A nanobody against the lipoprotein-releasing protein LolD 2

The surface this nanobody covers on LolD 2, the ATP-binding protein of a bacterial lipoprotein-releasing system, consists mostly of loops. They display aromatic and aliphatic side chains alongside histidines, with basic residues on neighbouring helices. All structures and binding effects here are computed estimates that only experiments could confirm.

Target sequence: MTLPLVEARSLSKSFGEGELASQVLKRLSFDINAGERVALVGPSGSGKSTLLAVLGTLLGATSGDLRILGQPMIGLPEAELARFRNRNLGFVFQFHHLLPDFTALENVLFPAAAGKGRETRLMRERARALLVRVGLEDRVDYGARKLSGGQKQRVALARALINRPALVLADEPTGNLDSGPAEQVMNLLGEINAEDGTTFLISTHDAAVAARCTRRMELLDGRLVGQDPAD

Starting nanobody sequence: QVQLVESGGGSVQAGGSLRLSCAASGVTFSSFIMGWFRQAPGKQREFVAAIFPYSLITYYADSVKGRFTITRDNAKNTMYLQMDSLKPEDTAVYYCNAILELPGGEDESYWGQGTQVTVSS

Computed backbone of the complex, before any changes:
Amino acid sequence: MTLPLVEARSLSKSFGEGELASQVLKRLSFDINAGERVALVGPSGSGKSTLLAVLGTLLGATSGDLRILGQPMIGLPEAELARFRNRNLGFVFQFHHLLPDFTALENVLFPAAAGKGRETRLMRERARALLVRVGLEDRVDYGARKLSGGQKQRVALARALINRPALVLADEPTGNLDSGPAEQVMNLLGEINAEDGTTFLISTHDAAVAARCTRRMELLDGRLVGQDPAD
Amino acid sequence: QVQLVESGGGSVQAGGSLRLSCAASGVTFSSFIMGWFRQAPGKQREFVAAIFPYSLITYYADSVKGRFTITRDNAKNTMYLQMDSLKPEDTAVYYCNAILELPGGEDESYWGQGTQVTVSS
Repeated sequence: MTLPLVEARSLSKSFGEGELASQVLKRLSFDINAGERVALVGPSGSGKSTLLAVLGTLLGATSGDLRILGQPMIGLPEAELARFRNRNLGFVFQFHHLLPDFTALENVLFPAAAGKGRETRLMRERARALLVRVGLEDRVDYGARKLSGGQKQRVALARALINRPALVLADEPTGNLDSGPAEQVMNLLGEINAEDGTTFLISTHDAAVAARCTRRMELLDGRLVGQDPAD
Repeated sequence: QVQLVESGGGSVQAGGSLRLSCAASGVTFSSFIMGWFRQAPGKQREFVAAIFPYSLITYYADSVKGRFTITRDNAKNTMYLQMDSLKPEDTAVYYCNAILELPGGEDESYWGQGTQVTVSS
């Protein structure tokens, strides 16, 4: 039996201390298997972004157990978490978070490991190929300011993929896009999943986006209130 | 009106450390991408580090990875750059940058006046 890509057991997150603490995630238990496209659905304030941040190792869990790629995450020093995050996790946010004074190519390269000579050239070639793959071959050297919102989000998707992550965490990845550009981004996510086997966990409030995923997990008031079985 | 003020620059010998600060007024940092850039005499301004809002993901130029650490303190409306193991090549004017993303894909970029860092061999 293959181990899940993500194993969470009684995972909790609180903010604040003592009697003023606010528990945002309340003993969550779930698996995510490699190759899935999982929709994380729920109303605003349900804890979706907090859960993605904890799974992304951007926030520490308050209690419980979390394993990603079989490796325990809770209690690791920040230097180890940063290395793990850089190598194994990709991120797509509702706002693209591109550096506007940089080209599309430069934005894609920011997460890439430092290299010299041949390694640097190969990484630039990969970044260019990813930009072609997301339909931006004519925009590789464009400053990010010149890109439309949909094009910027496709650059952000390419950036998330530069290090060949096992898991991409997407927080409302089309929430700031009109329906046409949103459809294009979701098509690309599906293609990357099908072609590369990249696992996606996608937070969304949009039923059309959730319908594009292979299964869903529903979060309400910090609790999982429903989930389809993992594959 | 957004204003960014850098501080903490100065002179140090190679191998030393400095901590730069960027204080903001007229804005709340929490929603901004914050960054550091530098410009040596006769060279183009180059990226040093960025830290993103909410997620706090950081990016670094290859030349400073492992030596510099960017952090932010939203309660003090201040961003920091801890610079360790400084080299003469790090000599430059360091600029604070703040970027506000707007709906529809536009953004606004703000710059500080710069603070000088000089690293002697």

Numbering runs sequentially along each chain and follows no antibody scheme. Each candidate is made from, and compared with, the incumbent, meaning the best design so far.

The first candidate has tyrosine in place of Phe52 in the binder's CDR2, and is expected to reduce affinity sharply. The phenylalanine rests against the target's His97 and Leu99, whereas the variant cannot be placed reliably. The added hydroxyl may be hard to accommodate there.

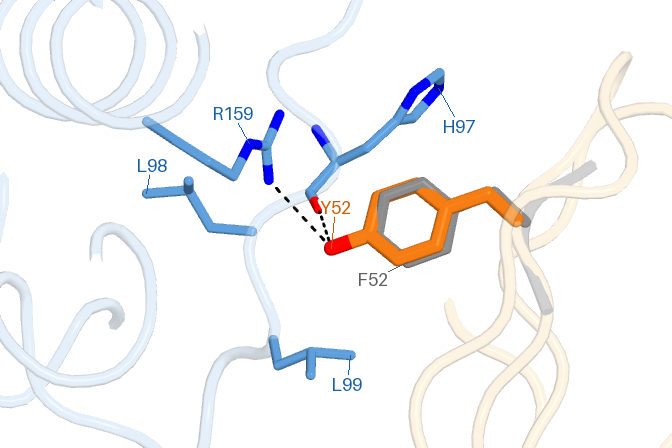
Tyrosine in place of Phe52, with the old side chain gray, the new one orange, and target His97, Leu98, Leu99 and Arg159 blue. Dashes in these pictures mark polar contacts in a single prediction; only those that persist from model to model count as bonds in the text.

Leucine in place of Glu101 and arginine in place of Ser109, both in CDR3, bring a large predicted loss of affinity. Glu101 hydrogen-bonds to the target's His96 and the backbone of His97, while Ser109 only grazes target Asp101 and Arg145. Leucine cannot make those bonds, and arginine might repel Arg145, but the binding mode is uncertain and neither mutation is tested alone.

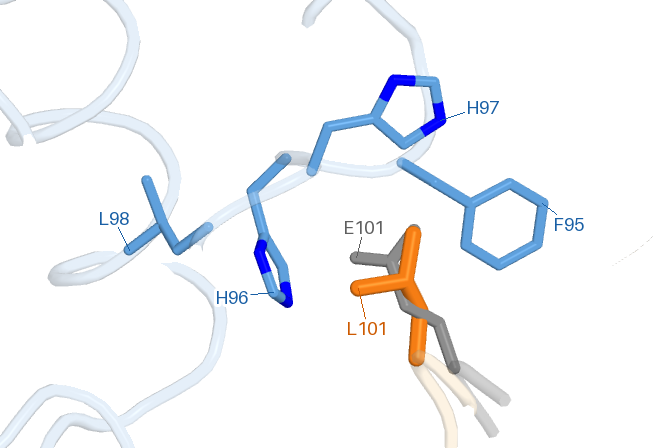
Leucine in place of Glu101, laid onto the incumbent's pose near target Phe95, His96 and His97.

Isoleucine in place of Tyr59 in CDR2 is expected to reduce affinity. The tyrosine lies against the target's Phe110, Pro111 and Arg159. The variant has no dependable pose, but a shorter, branched side chain probably cannot cover the same area.

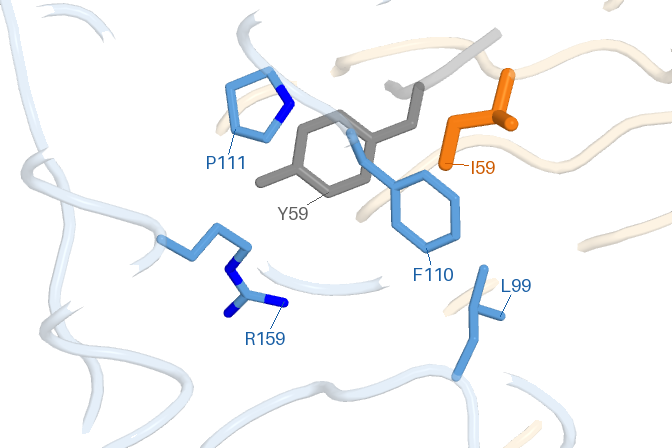
Isoleucine in place of Tyr59, with target Phe110, Pro111 and Arg159.

With threonine in place of Ile57, also in CDR2, predicted affinity falls. Isoleucine meets a hydrophobic cluster formed by the target's Leu58, Phe91 and Phe93. Threonine, smaller and more polar, seems a poorer partner, although its placement is unresolved.

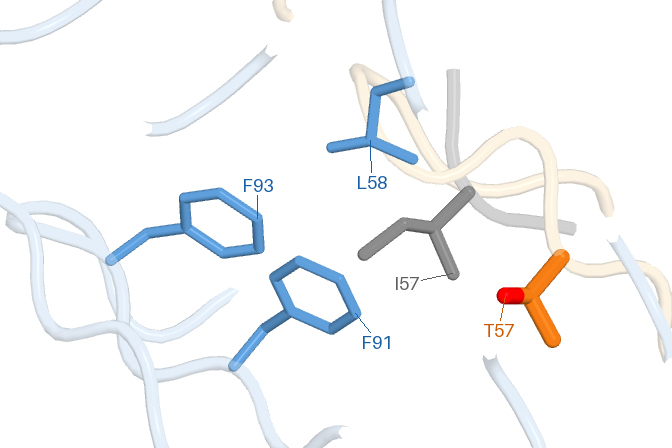
Threonine in place of Ile57, with target Leu58, Phe91 and Phe93.

Methionine in place of Ala50 in CDR2 is expected to reduce affinity greatly. The alanine's methyl group already touches target Leu99, so a long side chain may simply lack room. No convincing complex emerges for this candidate.

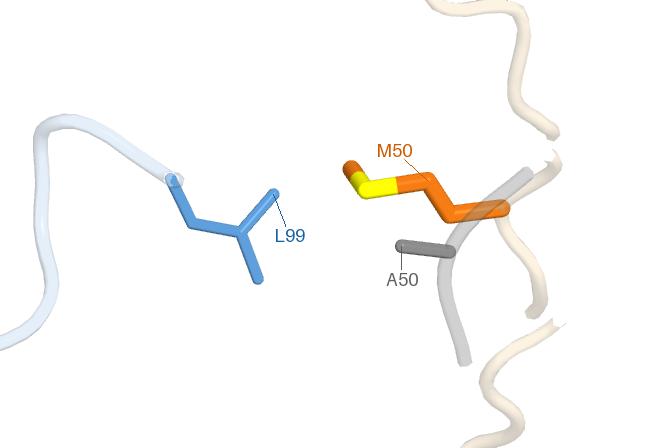
Methionine in place of Ala50, beside target Leu99.

Glycine in place of Glu106 and threonine in place of Ser109, both in CDR3, are together expected to enhance affinity. Position 106 brushes the target's Lys152 before and after, while Thr109 forms a hydrogen bond to Arg145, which the serine scarcely reaches. That bond may help, as may glycine's backbone freedom, but their effects cannot be separated. This candidate becomes the incumbent.

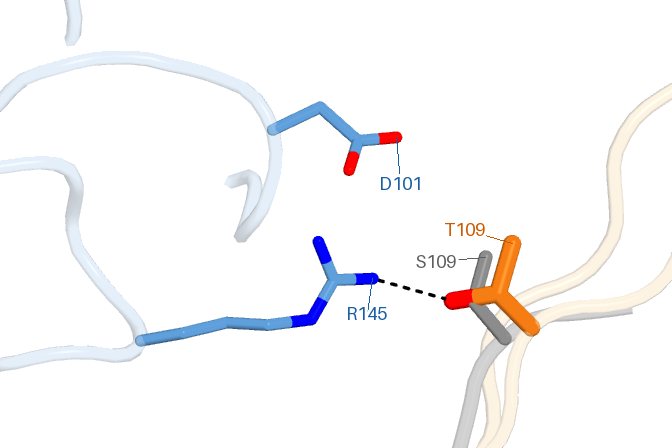
Threonine in place of Ser109, with target Asp101 and Arg145.

Methionine in place of Tyr59 lowers predicted affinity steeply. In the incumbent, the ring contacts target Phe110 and Pro111; the variant's position is uncertain. Taken with the isoleucine result, this suggests that the site prefers a flat aromatic group to an aliphatic chain.

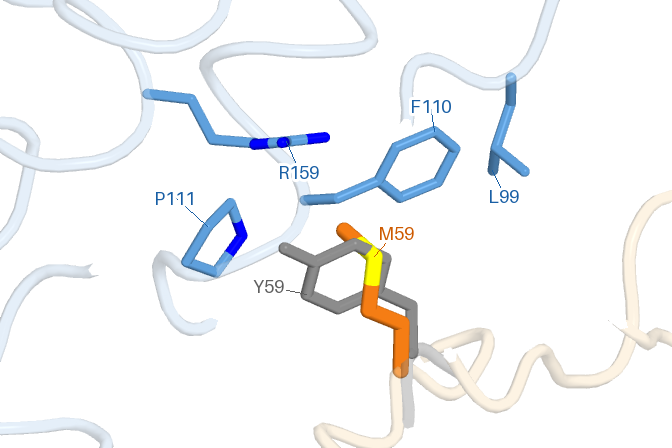
Methionine in place of Tyr59, with target Leu99, Phe110, Pro111 and Arg159.

A candidate with leucine in place of Ile99 in CDR3 is expected to reduce affinity. Both isomers touch the target's Pro100. Elsewhere, the binder's Tyr59 gains a hydrogen bond to Arg159, while Thr109 loses its bond to Arg145. The altered branching may shift the loop, though this exchange of bonds does not clearly explain the decline.

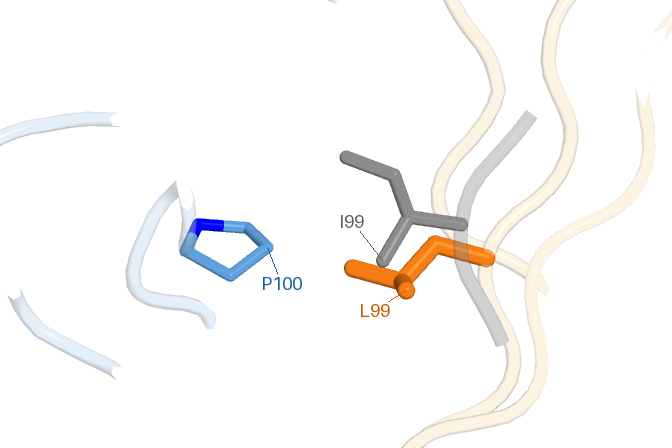
Leucine in place of Ile99, beside target Pro100.

For arginine in place of Phe52, the prediction is a severe drop in affinity, with no trustworthy pose. A long, charged side chain replaces the ring lying against target His97 and Leu99, not far from Arg159. As with tyrosine, added length and polarity may be unwelcome.

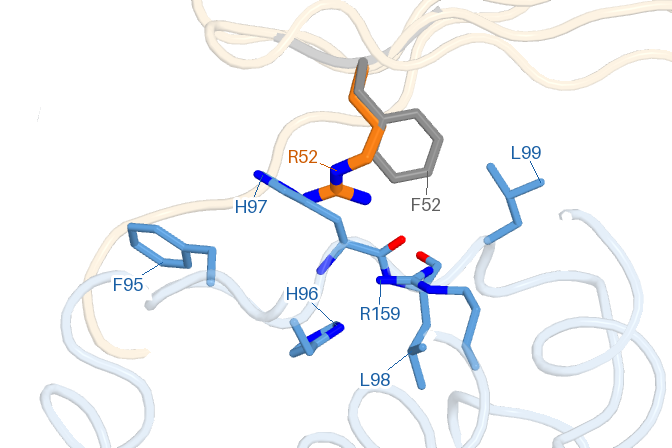
Arginine in place of Phe52, laid onto the incumbent's pose near target His97, Leu99 and Arg159.

Proline in place of Leu56 in CDR2 is expected to enhance affinity greatly. The leucine has no consistent partner, whereas proline meets the target's Leu58, as the binder's Ser55 now does too. Phe52 gains contact with target Phe93 and Arg159 but leaves Leu99, and framework Phe37 parts from target Phe102. Proline restricts the backbone and may hold CDR2 in a better-fitting shape. The mutation is carried forward.

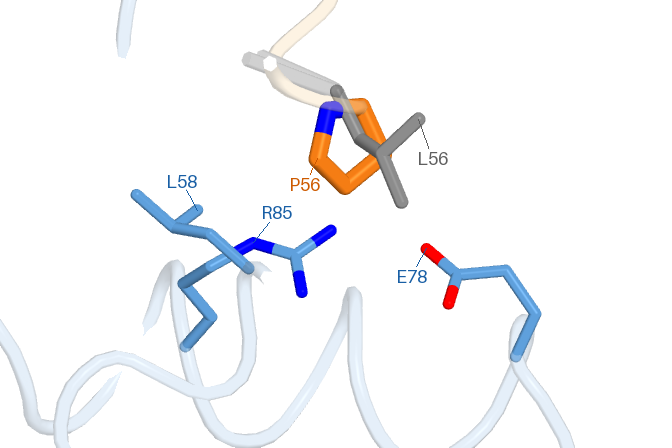
Proline in place of Leu56, with target Leu58, Glu78 and Arg85.

Leucine in place of Phe52 raises predicted affinity. The phenylalanine touches target Phe93, His97 and Arg159, while leucine keeps only His97, so the contacts do not explain the gain. A smaller nonpolar group may sit more comfortably in the proline-containing loop, consistent with the earlier results for longer, more polar residues. This is the new incumbent.

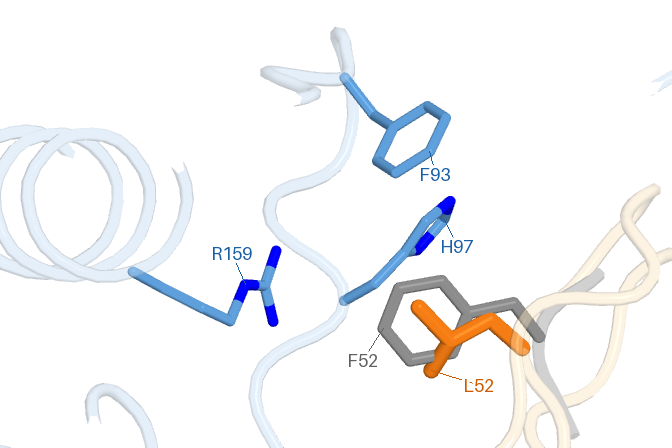
Leucine in place of Phe52, with target Phe93, His97 and Arg159.

Tyrosine in place of Asp107 in CDR3 is expected to reduce affinity substantially. The aspartate sits against target Pro100 and, in this incumbent, forms a salt bridge with Arg145. Tyrosine removes the charge and adds bulk, and the variant finds no settled orientation.

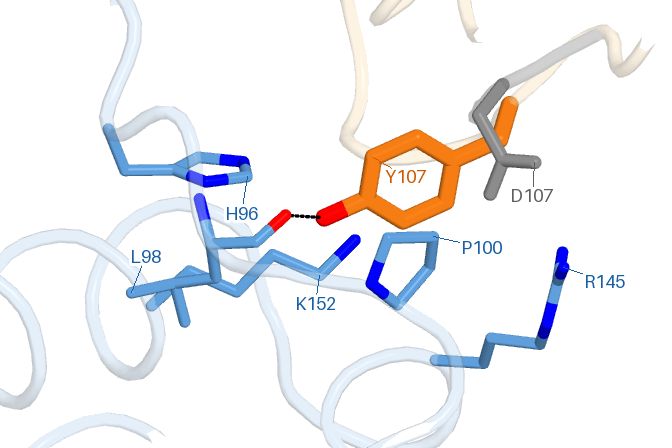
Tyrosine in place of Asp107, with target Pro100, Arg145 and Lys152.

Glycine in place of Asp107 also causes a large predicted loss. It leaves no side chain to meet Pro100 or Arg145, and the complex is poorly defined. Since large and small replacements fare alike, the missing carboxylate is the likeliest shared cause.

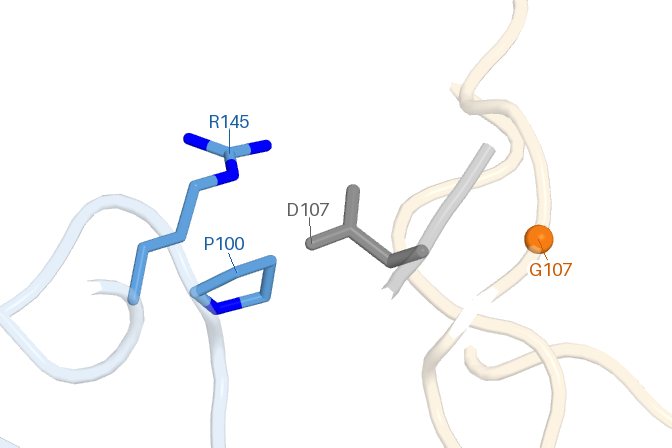
Glycine in place of Asp107, laid onto the incumbent's pose near target Pro100 and Arg145.

Valine in place of Pro103 and leucine in place of Gly105, both in CDR3, are expected to reduce affinity markedly. Pro103 only skims target Phe95, while the backbone of Gly105 hydrogen-bonds to Lys152. Both original residues have unusual backbone preferences, so either mutation could disturb the loop, and no reliable structure is available to tell.

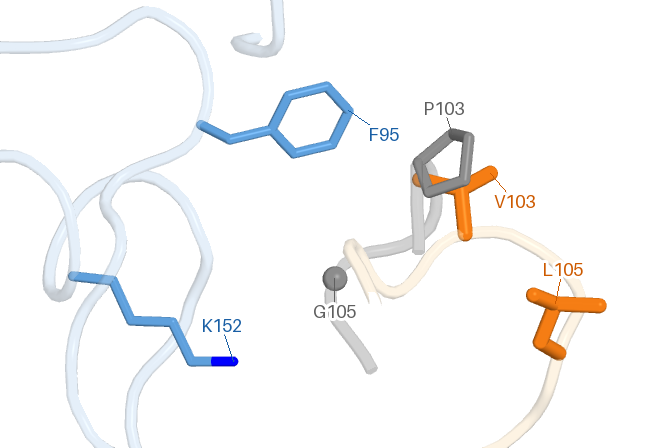
Valine in place of Pro103 and leucine in place of Gly105, laid onto the incumbent's pose near target Phe95 and Lys152.

Predicted affinity drops steeply with leucine in place of Ile57 and proline in place of Ile99. The first isoleucine contacts target Leu58, Phe91 and Phe93, and the second Pro100. Leucine may fit the cluster less well, or proline may distort CDR3; the pose is doubtful and the cause cannot be assigned.

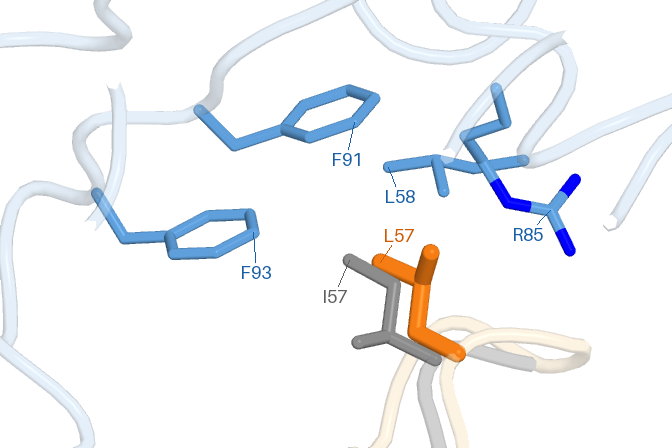
Leucine in place of Ile57, laid onto the incumbent's pose near target Leu58, Phe91 and Phe93.

Tyrosine in place of Pro103 is expected to reduce affinity strongly, and gives no credible binding mode. The proline's faint contact with target Phe95 hardly accounts for this. It may instead matter for the shape of CDR3, which would also fit the result for the valine-containing pair.

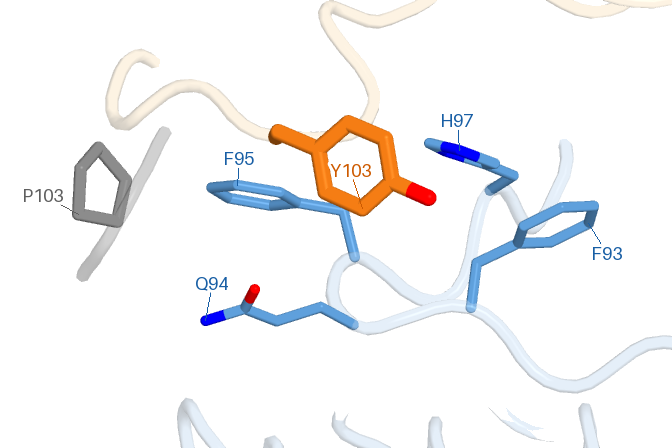
Tyrosine in place of Pro103, laid onto the incumbent's pose near target Phe93, Phe95 and His97.

The best design overall carries leucine in place of Phe52, proline in place of Leu56, glycine in place of Glu106 and threonine in place of Ser109. Its interface is modelled with confidence, and its expected affinity is far above that of the starting nanobody.

Final nanobody sequence: QVQLVESGGGSVQAGGSLRLSCAASGVTFSSFIMGWFRQAPGKQREFVAAILPYSPITYYADSVKGRFTITRDNAKNTMYLQMDSLKPEDTAVYYCNAILELPGGGDETYWGQGTQVTVSS

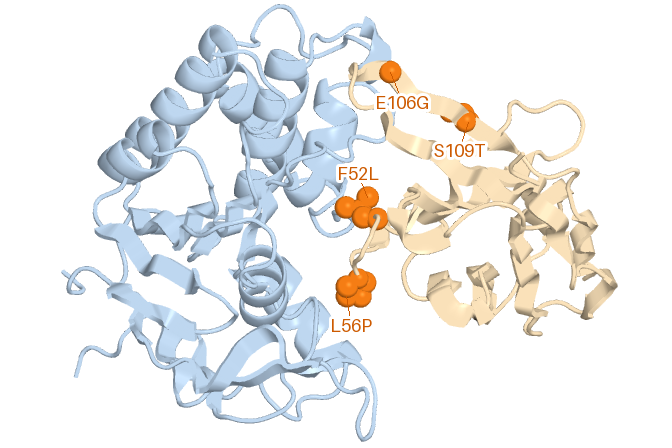
The final complex, with the target pale blue, the binder pale orange and the mutated side chains as orange spheres.

Against this target, the predictions favor closely fitted nonpolar side chains in CDR2. The binder's Ala50 stays small against target Leu99, Leu52 meets His97, Pro56 meets Leu58, and Ile57 covers Leu58, Phe91 and Phe93. Aromatic Tyr59 suits target Phe110 and Pro111. The binder's Ile33, Phe37 and Phe47, never varied here, extend this cover across target Leu99 and Phe102.

In CDR3, the predictions favor Ile99 against target Pro100 and, around it, polar partners: Asp107 and Thr109 for Arg145, Glu101 for His96 and His97, and the Gly105 backbone for Lys152. Support for Glu101, Gly105 and Thr109 rests on modelled contacts and paired mutations only. The changes to avoid are added bulk at binder position 50, longer polar residues at 52, a small polar residue at 57, aliphatic replacements at 59, loss of the acid at 107, and replacement of Pro103, however little it touches the target.